Interviewer: The target is a DUF4440 domain-containing protein from Actinomycetota.

Its sequence is: MALIDDLLELERGFWASAGTTSYYETHMSDNGLCVFSFGHLDKEGTKAGVESAGPWTHFDFNDIQVHVLDDHAATISYRADADRDGKPYRAMVTSVYSRATGKWQLVVHQQTELAET

The starting minibinder is: MESEEEKERKREKIYEALLKLIELVIEMRKEGEIDEEKYEEIIRMLLRLLKNPDEISPEDVRELKSVFLESGSDFMYTFLVGAIIYEILKEV

Modelled complex:
């Protein structure tokens, strides 16, 4: 239970900190990468995007799965259902974490935005 | 003093980022995130910057970001605008 709880706490931290960059400075690896259909962003580019987009009004995670790769690496995936100022956002999310440095840090994050139905 | 190779690399990065912004604003117009007047304003700014990438100032880029974000509320569009603008600011 500790691993899924640890990774969820980190993911919730990233979503709760949107609009600011200090959580990314602490919990995203310096060589971390965010992936979009448009391309890749490094840590500084991701921080710029998050700061520009601003905070979420609400978010929730569903269908959470964790895959343990080894003692120092794991993935977490889920569906995010979120809202910003009355505008919905839904995405499938996968995050890759490493604790090779002694603490879990985000190494790769990908969001695949879901179409409205 | 920047080498000729470094100047050319920066220009290429700026050019690629400006093209991404053009693609983004076209999609924003198609999806109804901005009206025709805002679309034309942004396109004129982007095309002007594309003509002279070596003359782009940080203030030009900040003005572009401000105009982009005046109307945007969609997360992905506002996130991408912020991220792509950062790619230009690194080089100017």
């Amino acid at each position: 239970m500790a691993l899924i709880d640890d990774l969820l706490e980190l993911e919730r931290g990233f979503w709760a900190s949107a609009g600011t960059t200090s959580y990314y400075e602490t919990h995203m690896s310096d060589n971390g990468l965010c992936v979009f259909s448009f391309g890749h962003l490094d840590k500084e580019g991701t921080k710029a995007g998050v700061e520009s987009a601003g905070p979420w009004t609400h978010f929730d995670f569903n269908d959470i799965q964790v895959h343990v790769l080894d003692d120092h690496a794991a993935t977490i995936s889920y569906r995010a259902d979120a809202d910003r100022d009355g505008k919905p956002y839904r995405a499938m999310v996968t995050s890759v974490y490493s604790r090779a440095t002694g603490k879990w840090q985000l190494v790769v994050h990908q969001q695949t935005e879901l179409a409205e139905t | 003093m920047e080498s000729e190779e470094e100047k050319e690399r920066k220009r290429e990065k700026i050019y690629e980022a400006l093209l991404k912004l053009i693609e983004l604003v076209i999609e924003m117009r198609k999806e109804g995130e901005i009206d025709e007047e805002k679309y034309e304003e942004i396109i004129r700014m982007l095309l002007r910057l594309l003509k002279n990438p070596d003359e782009i100032s940080p203030e030009d880029v900040r003005e572009l970001k401000s105009v982009f974000l005046e109307s945007g509320s969609d997360f992905m569009y506002t996130f991408l605008v912020g991220a792509i603008i950062y790619e230009i600011l690194k080089e100017v």

Designer: All structures and binding changes here are computed by a model that scores predicted interfaces, not measured.

Interviewer: The first trial is F75L, in the binder's fourth helix. How does it fare?

Designer: It is a far poorer predicted binder. The binder's F75 rests against A53, W56 and Y89 of the target, whereas with leucine the model finds no reliable way to dock the two proteins. Leucine is also hydrophobic, so that property alone seems insufficient here.

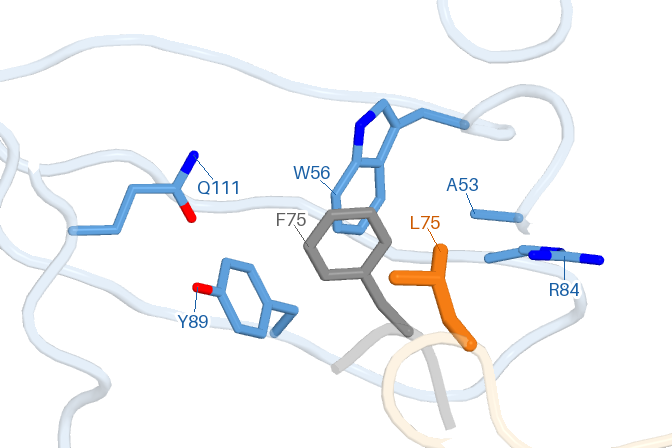
F75L near target A53, W56 and Y89, with the old side chain in gray, the new one in orange and target residues in blue. Throughout, dashed lines are the polar contacts of just the one model drawn; the description keeps to bonds found in a majority of the models.

Interviewer: What about G82W, further along that helix?

Designer: That is expected to hurt badly. The glycine only grazes target A48, G49 and S52, and the tryptophan version has no dependable bound structure. The helices probably pass too close here to admit a large ring.

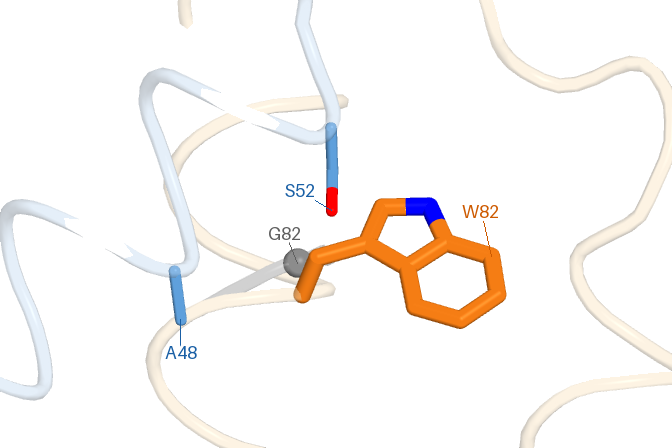
G82W beside target A48 and S52.

Interviewer: And A83Y, next door on the binder?

Designer: Predicted binding is about unchanged. Alanine touches target L41, and tyrosine keeps that contact while also reaching target G45. There appears to be room for a ring but little reward for it, so the starting sequence remains the working design.

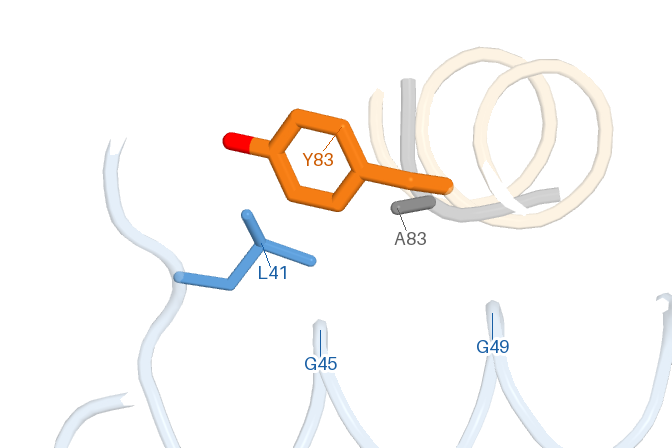
A83Y with target L41, G45 and G49.

Interviewer: Back at binder position 75, what does F75I do?

Designer: It scores about level with the working design and is not kept. Isoleucine stays against target A53 and W56, trading Y89 for P55 and R84. The binder's M76 also reaches target W56, while its T78 loses hydrogen bonds to target S52 and R84. An aromatic ring thus seems dispensable, though the contacts don't explain why isoleucine is tolerated and leucine isn't.

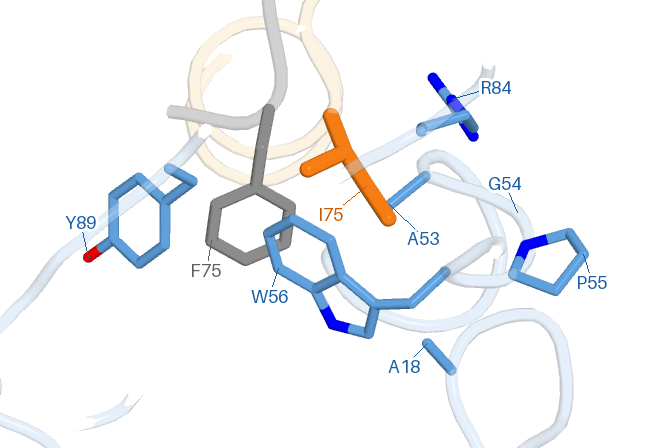
F75I among target A53, P55, W56, R84 and Y89.

Interviewer: T78G removes a side chain from the fourth helix. What follows?

Designer: Little changes by the score. The threonine's hydrogen bond to target R84 goes, as does the contact between binder F75 and target Y89, but the backbone hydrogen bond to target S52 survives. That suggests the threonine side chain contributes little overall.

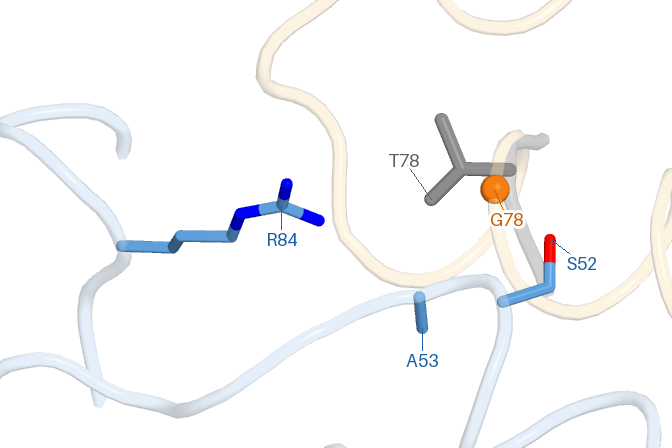
T78G next to target S52, A53 and R84.

Interviewer: How does D74W do, in the binder loop leading into that helix?

Designer: It is a poorer predicted binder. Aspartate forms a salt bridge with target K87 and a backbone hydrogen bond to target R84, although it lies near the target's similarly charged E113. Tryptophan instead lies against target K87, P88 and E113, hydrogen bonding to the last. Those contacts apparently don't repay the loss of the salt bridge and backbone bond.

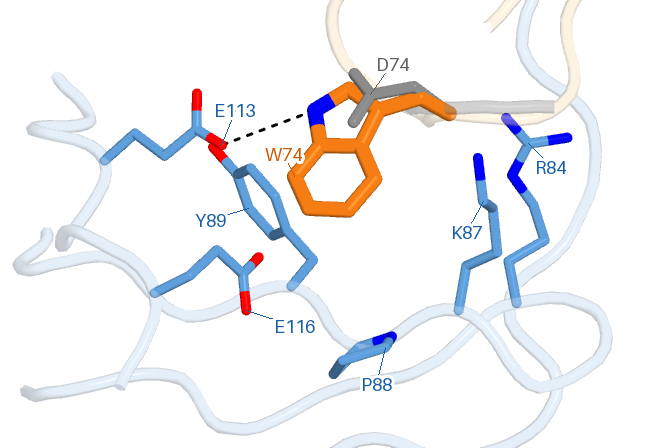
D74W with target R84, K87, P88 and E113.

Interviewer: The next trial is F79H, in the fourth helix. What is the prediction?

Designer: It is far inferior by the score. The phenylalanine sits in a nonpolar patch made by target F36, L41, G49 and V50, and with histidine the binder cannot be placed with confidence. A polar ring is probably costly to bury where its nitrogens have few partners.

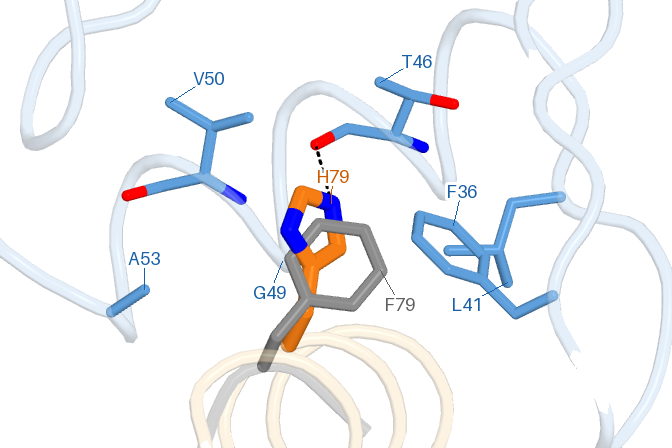
F79H against target F36, L41, G49 and V50.

Interviewer: What happens with T78I?

Designer: That mutation is expected to hurt. Isoleucine keeps the backbone hydrogen bond to target S52 and leans on S52 and A53, but cannot hydrogen bond to R84. Elsewhere, binder L24 meets target F38. Glycine loses the same bond harmlessly, so the trouble may be branched, nonpolar bulk in a fairly polar spot.

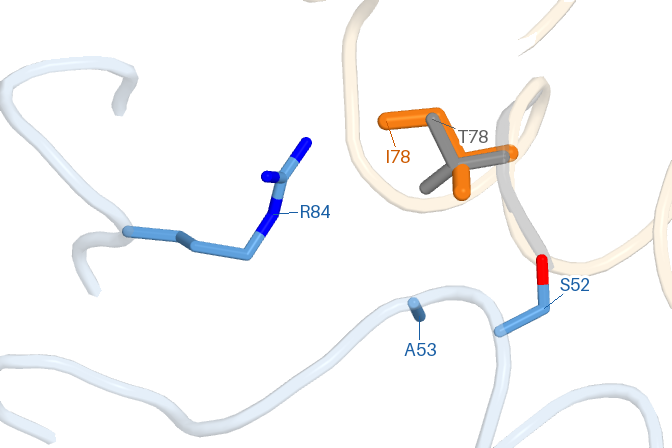
T78I beside target S52, A53 and R84.

Interviewer: And F79E?

Designer: Predicted binding is much poorer. The ring that covers target F36, L41, G49 and V50 gives way to a carboxylate, and no convincing complex emerges. Stripping water from a charge is expensive, so this supports the idea that the patch needs a hydrophobic partner.

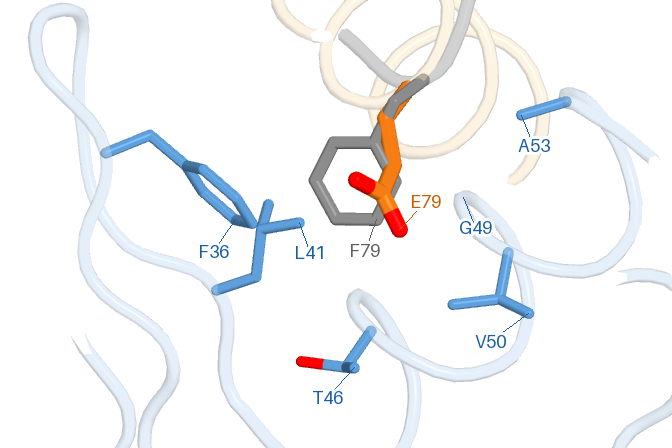
F79E with target F36, L41, G49 and V50.

Interviewer: L80V changes the neighbouring residue in the helix. How does it compare?

Designer: It is inferior to the working design by the score. Leucine and valine both touch target F38, so the contacts alone don't account for it. Valine's shorter reach, or the poor fit of its early branching to a helix, could be responsible.

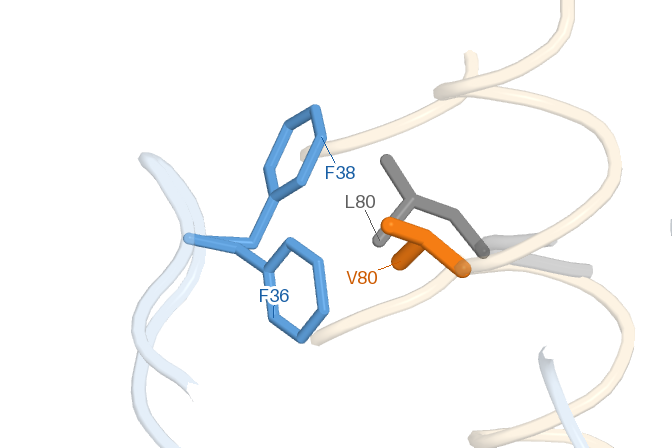
L80V near target F36 and F38.

Interviewer: What does T78S give?

Designer: An essentially equal predicted binder, so threonine stays. Serine retains a hydroxyl and the hydrogen bonds to target S52 and R84, and it also touches target A53. The threonine's methyl group seems to matter little.

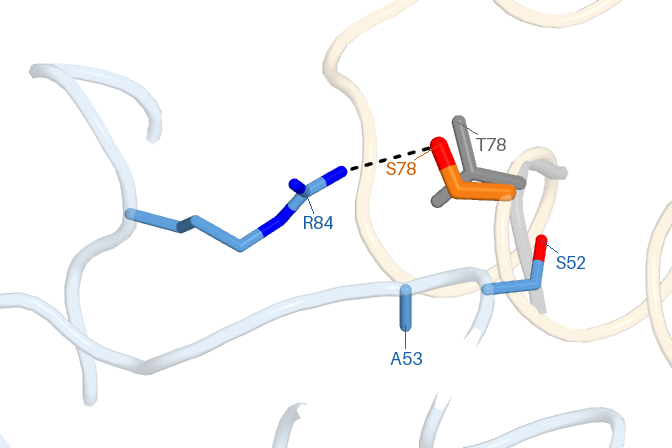
T78S with target S52, A53 and R84.

Interviewer: And F75G?

Designer: It is expected to hurt. Packing against target A53, W56 and Y89 disappears, leaving glycine with a backbone hydrogen bond to target R84. Binder S73 and T78 lose their backbone bonds to the target, while binder L80 gains target F36. Lost packing is a plausible cause, though it can't explain why leucine does even worse than glycine.

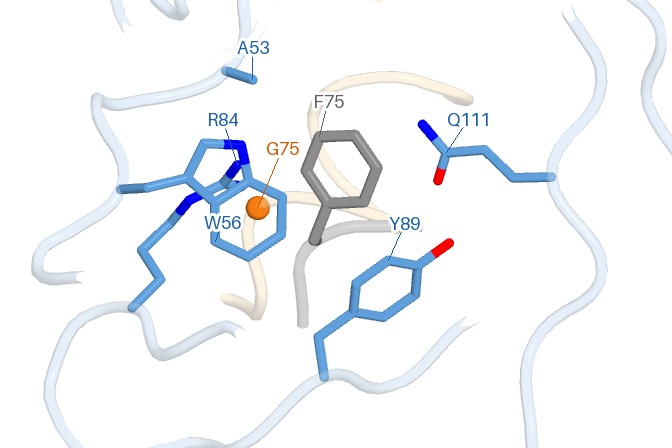
F75G among target A53, W56, R84 and Y89.

Interviewer: K65L lies in the binder's third helix. What is its effect?

Designer: It makes a poorer predicted binder. Both lysine and leucine merely brush target S52, so the interface offers no clear reason. The working design is still the starting sequence.

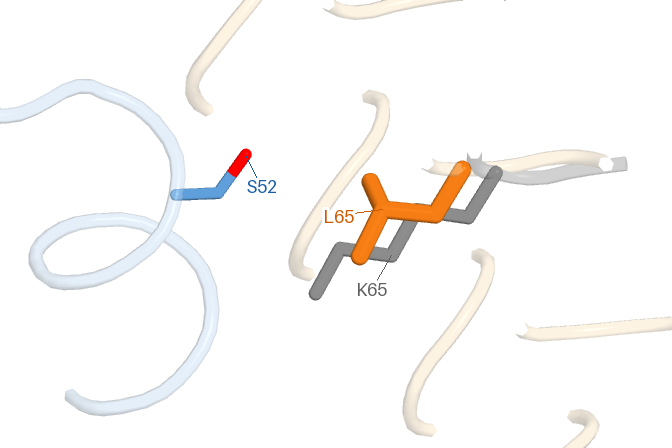
K65L near target S52.

Interviewer: How does T78R come out?

Designer: It is a far better predicted binder and becomes the working design. Where threonine bonds to target S52 and R84, arginine hydrogen bonds to the backbone of target S52 and A53 and lies along A53 and R84. Binder K65 gains a hydrogen bond to target S52, and binder F75 shifts from target Y89 to A18 and R84.

Target S52 and A53 sit at the end of a helix, where free backbone carbonyls suit a long, positively charged donor. That capping, with the surrounding adjustments, plausibly outweighs having the target's positive R84 so close.

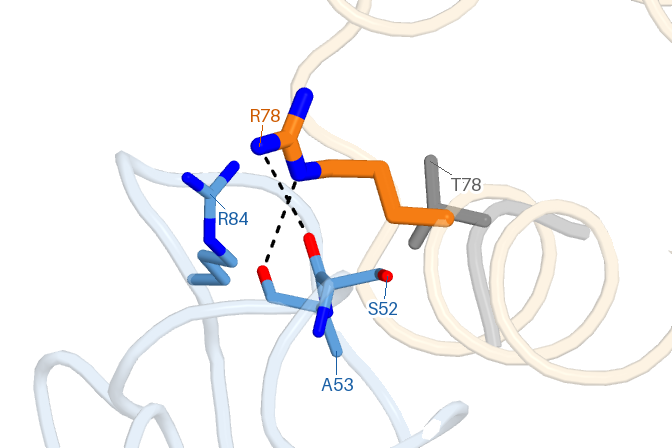
T78R alongside target S52, A53 and R84.

Interviewer: With that arginine in place, what does F75H do?

Designer: By the score, it is inferior to the new working design. Histidine keeps the phenylalanine's contacts with target A53, W56 and R84 and adds a hydrogen bond to the backbone of target G54, but it loses A18. The added bond may not cover the cost of a more polar ring in this pocket.

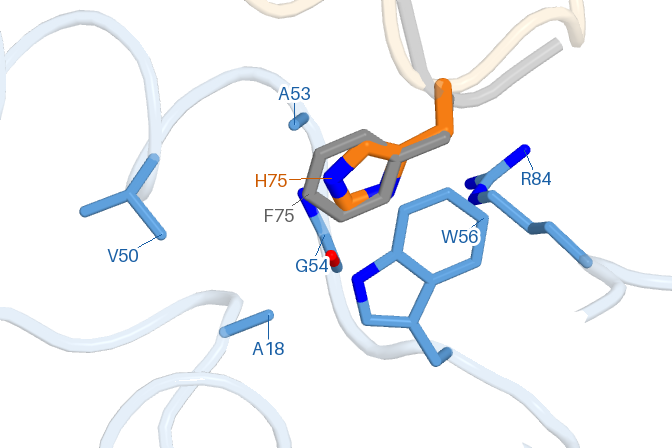
F75H with target A18, A53, G54, W56 and R84.

Interviewer: What about L69I, in the third helix?

Designer: That is expected to hurt a great deal, although either side chain only skims target S52. Binder K65 loses its hydrogen bond to that serine, binder R78 gains a backbone bond to it, and binder F75 slips from target A18 and R84 back to Y89. The altered branching may disturb how the binder's helices sit together, but the direct contacts don't explain so large a drop.

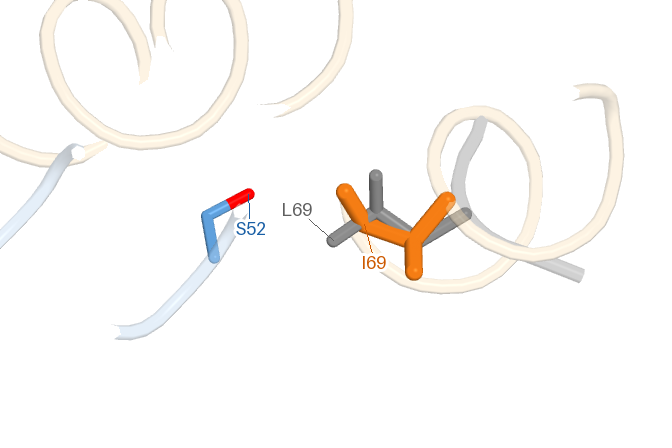
L69I beside target S52.

Interviewer: And F79I?

Designer: The result is a poorer predicted binder. In the working design, the phenylalanine spans target F36, F38, L41, T46, G49 and V50. Isoleucine gives up L41 and T46 while picking up A53. Among other shifts, binder F75 returns to target Y89 and binder D74 nears the like charge of target E113. A smaller hydrophobic group still docks, but seems to fill the patch less well.

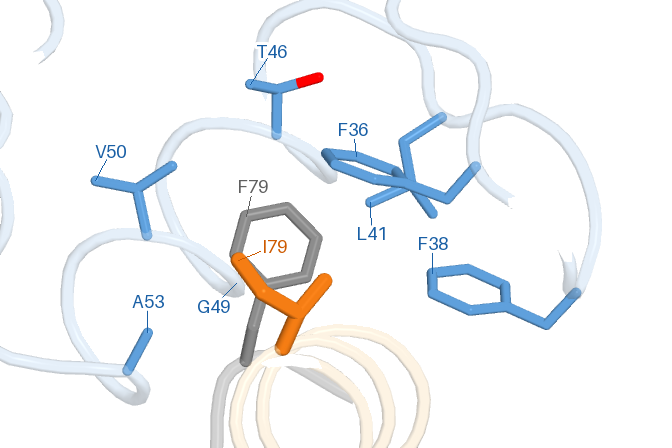
F79I among target F36, F38, L41, T46, G49, V50 and A53.

Interviewer: How does G82H fare?

Designer: It is much inferior by the score. Glycine hardly meets target A48, G49 and S52, whereas histidine presses on S52. Binder K65 loses its bond to that serine, and binder R78 loses its bond to target A53 and its packing on target R84. New contacts, including a salt bridge from binder K90 to target D42, don't compensate. As with tryptophan, bulk here probably shifts the helix out of its seat.

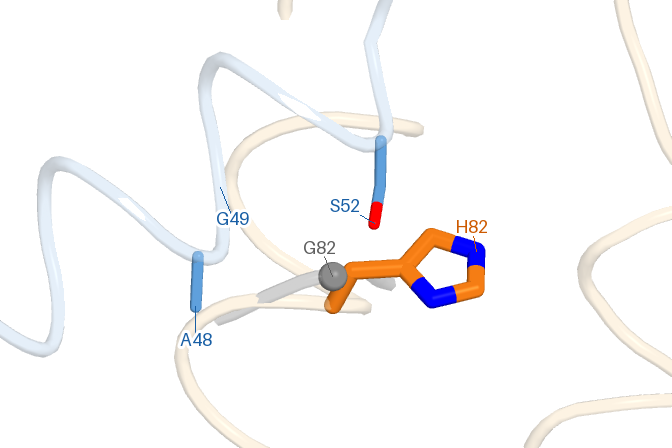
G82H facing target A48, G49 and S52.

Interviewer: What happens with L80Q?

Designer: It is expected to help, and it joins the working design. Glutamine rests on target F38 as leucine does, and binder M76 now reaches that ring too. Unlike valine, glutamine is long and comfortable in a helix, so it may offer its methylene groups to the ring while its amide stays in water. The contacts change too little to be sure.

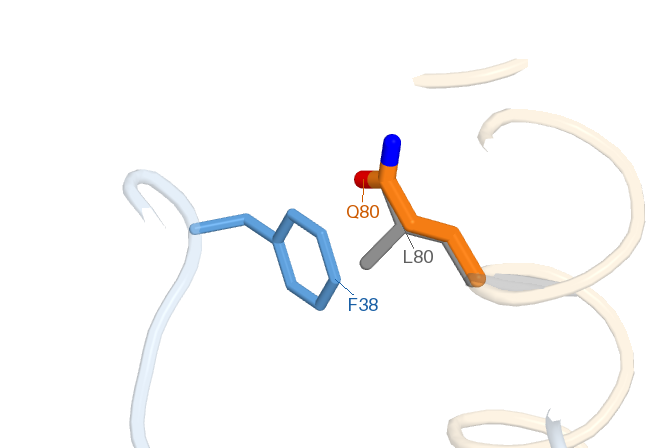
L80Q next to target F38.

Interviewer: Which design is best overall?

Designer: The one carrying T78R and L80Q. It is a far better predicted binder than the start, and its interface is modelled with confidence.

Its sequence is: MESEEEKERKREKIYEALLKLIELVIEMRKEGEIDEEKYEEIIRMLLRLLKNPDEISPEDVRELKSVFLESGSDFMYRFQVGAIIYEILKEV

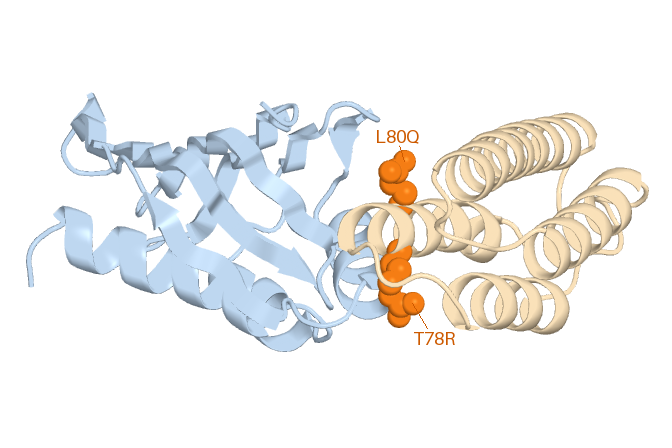
The whole final complex, with the target in pale blue, the binder in pale orange and the side chains changed by T78R and L80Q as orange spheres.

Interviewer: So what does this target want from a binder?

Designer: The predictions favor an interface built on the binder's fourth helix. Its centre is F79, a large hydrophobic ring covering the target patch around F36, L41 and V50. Binder position 75 suits phenylalanine against target A53 and W56, with isoleucine an equal alternative in the starting design. Binder M76, A83 and Y86 extend the packing.

Around that core, they favor arginine at binder position 78, reaching the backbone of target S52 and A53, and glutamine at 80, beside target F38. They also favor keeping the binder's glycine at 82, its aspartate at 74, and its K65 and L69, which matter more than their light contacts suggest.

On the binder, the changes to avoid are polar, charged or smaller replacements at 79, bulky rings at 82 and tryptophan at 74. Leucine, glycine and histidine are disfavored at 75, as are isoleucine at 69 or 78 and valine at 80. Several of those look like conservative swaps, so for predicted binding to this target, a side chain's shape appears to matter as well as its hydrophobicity.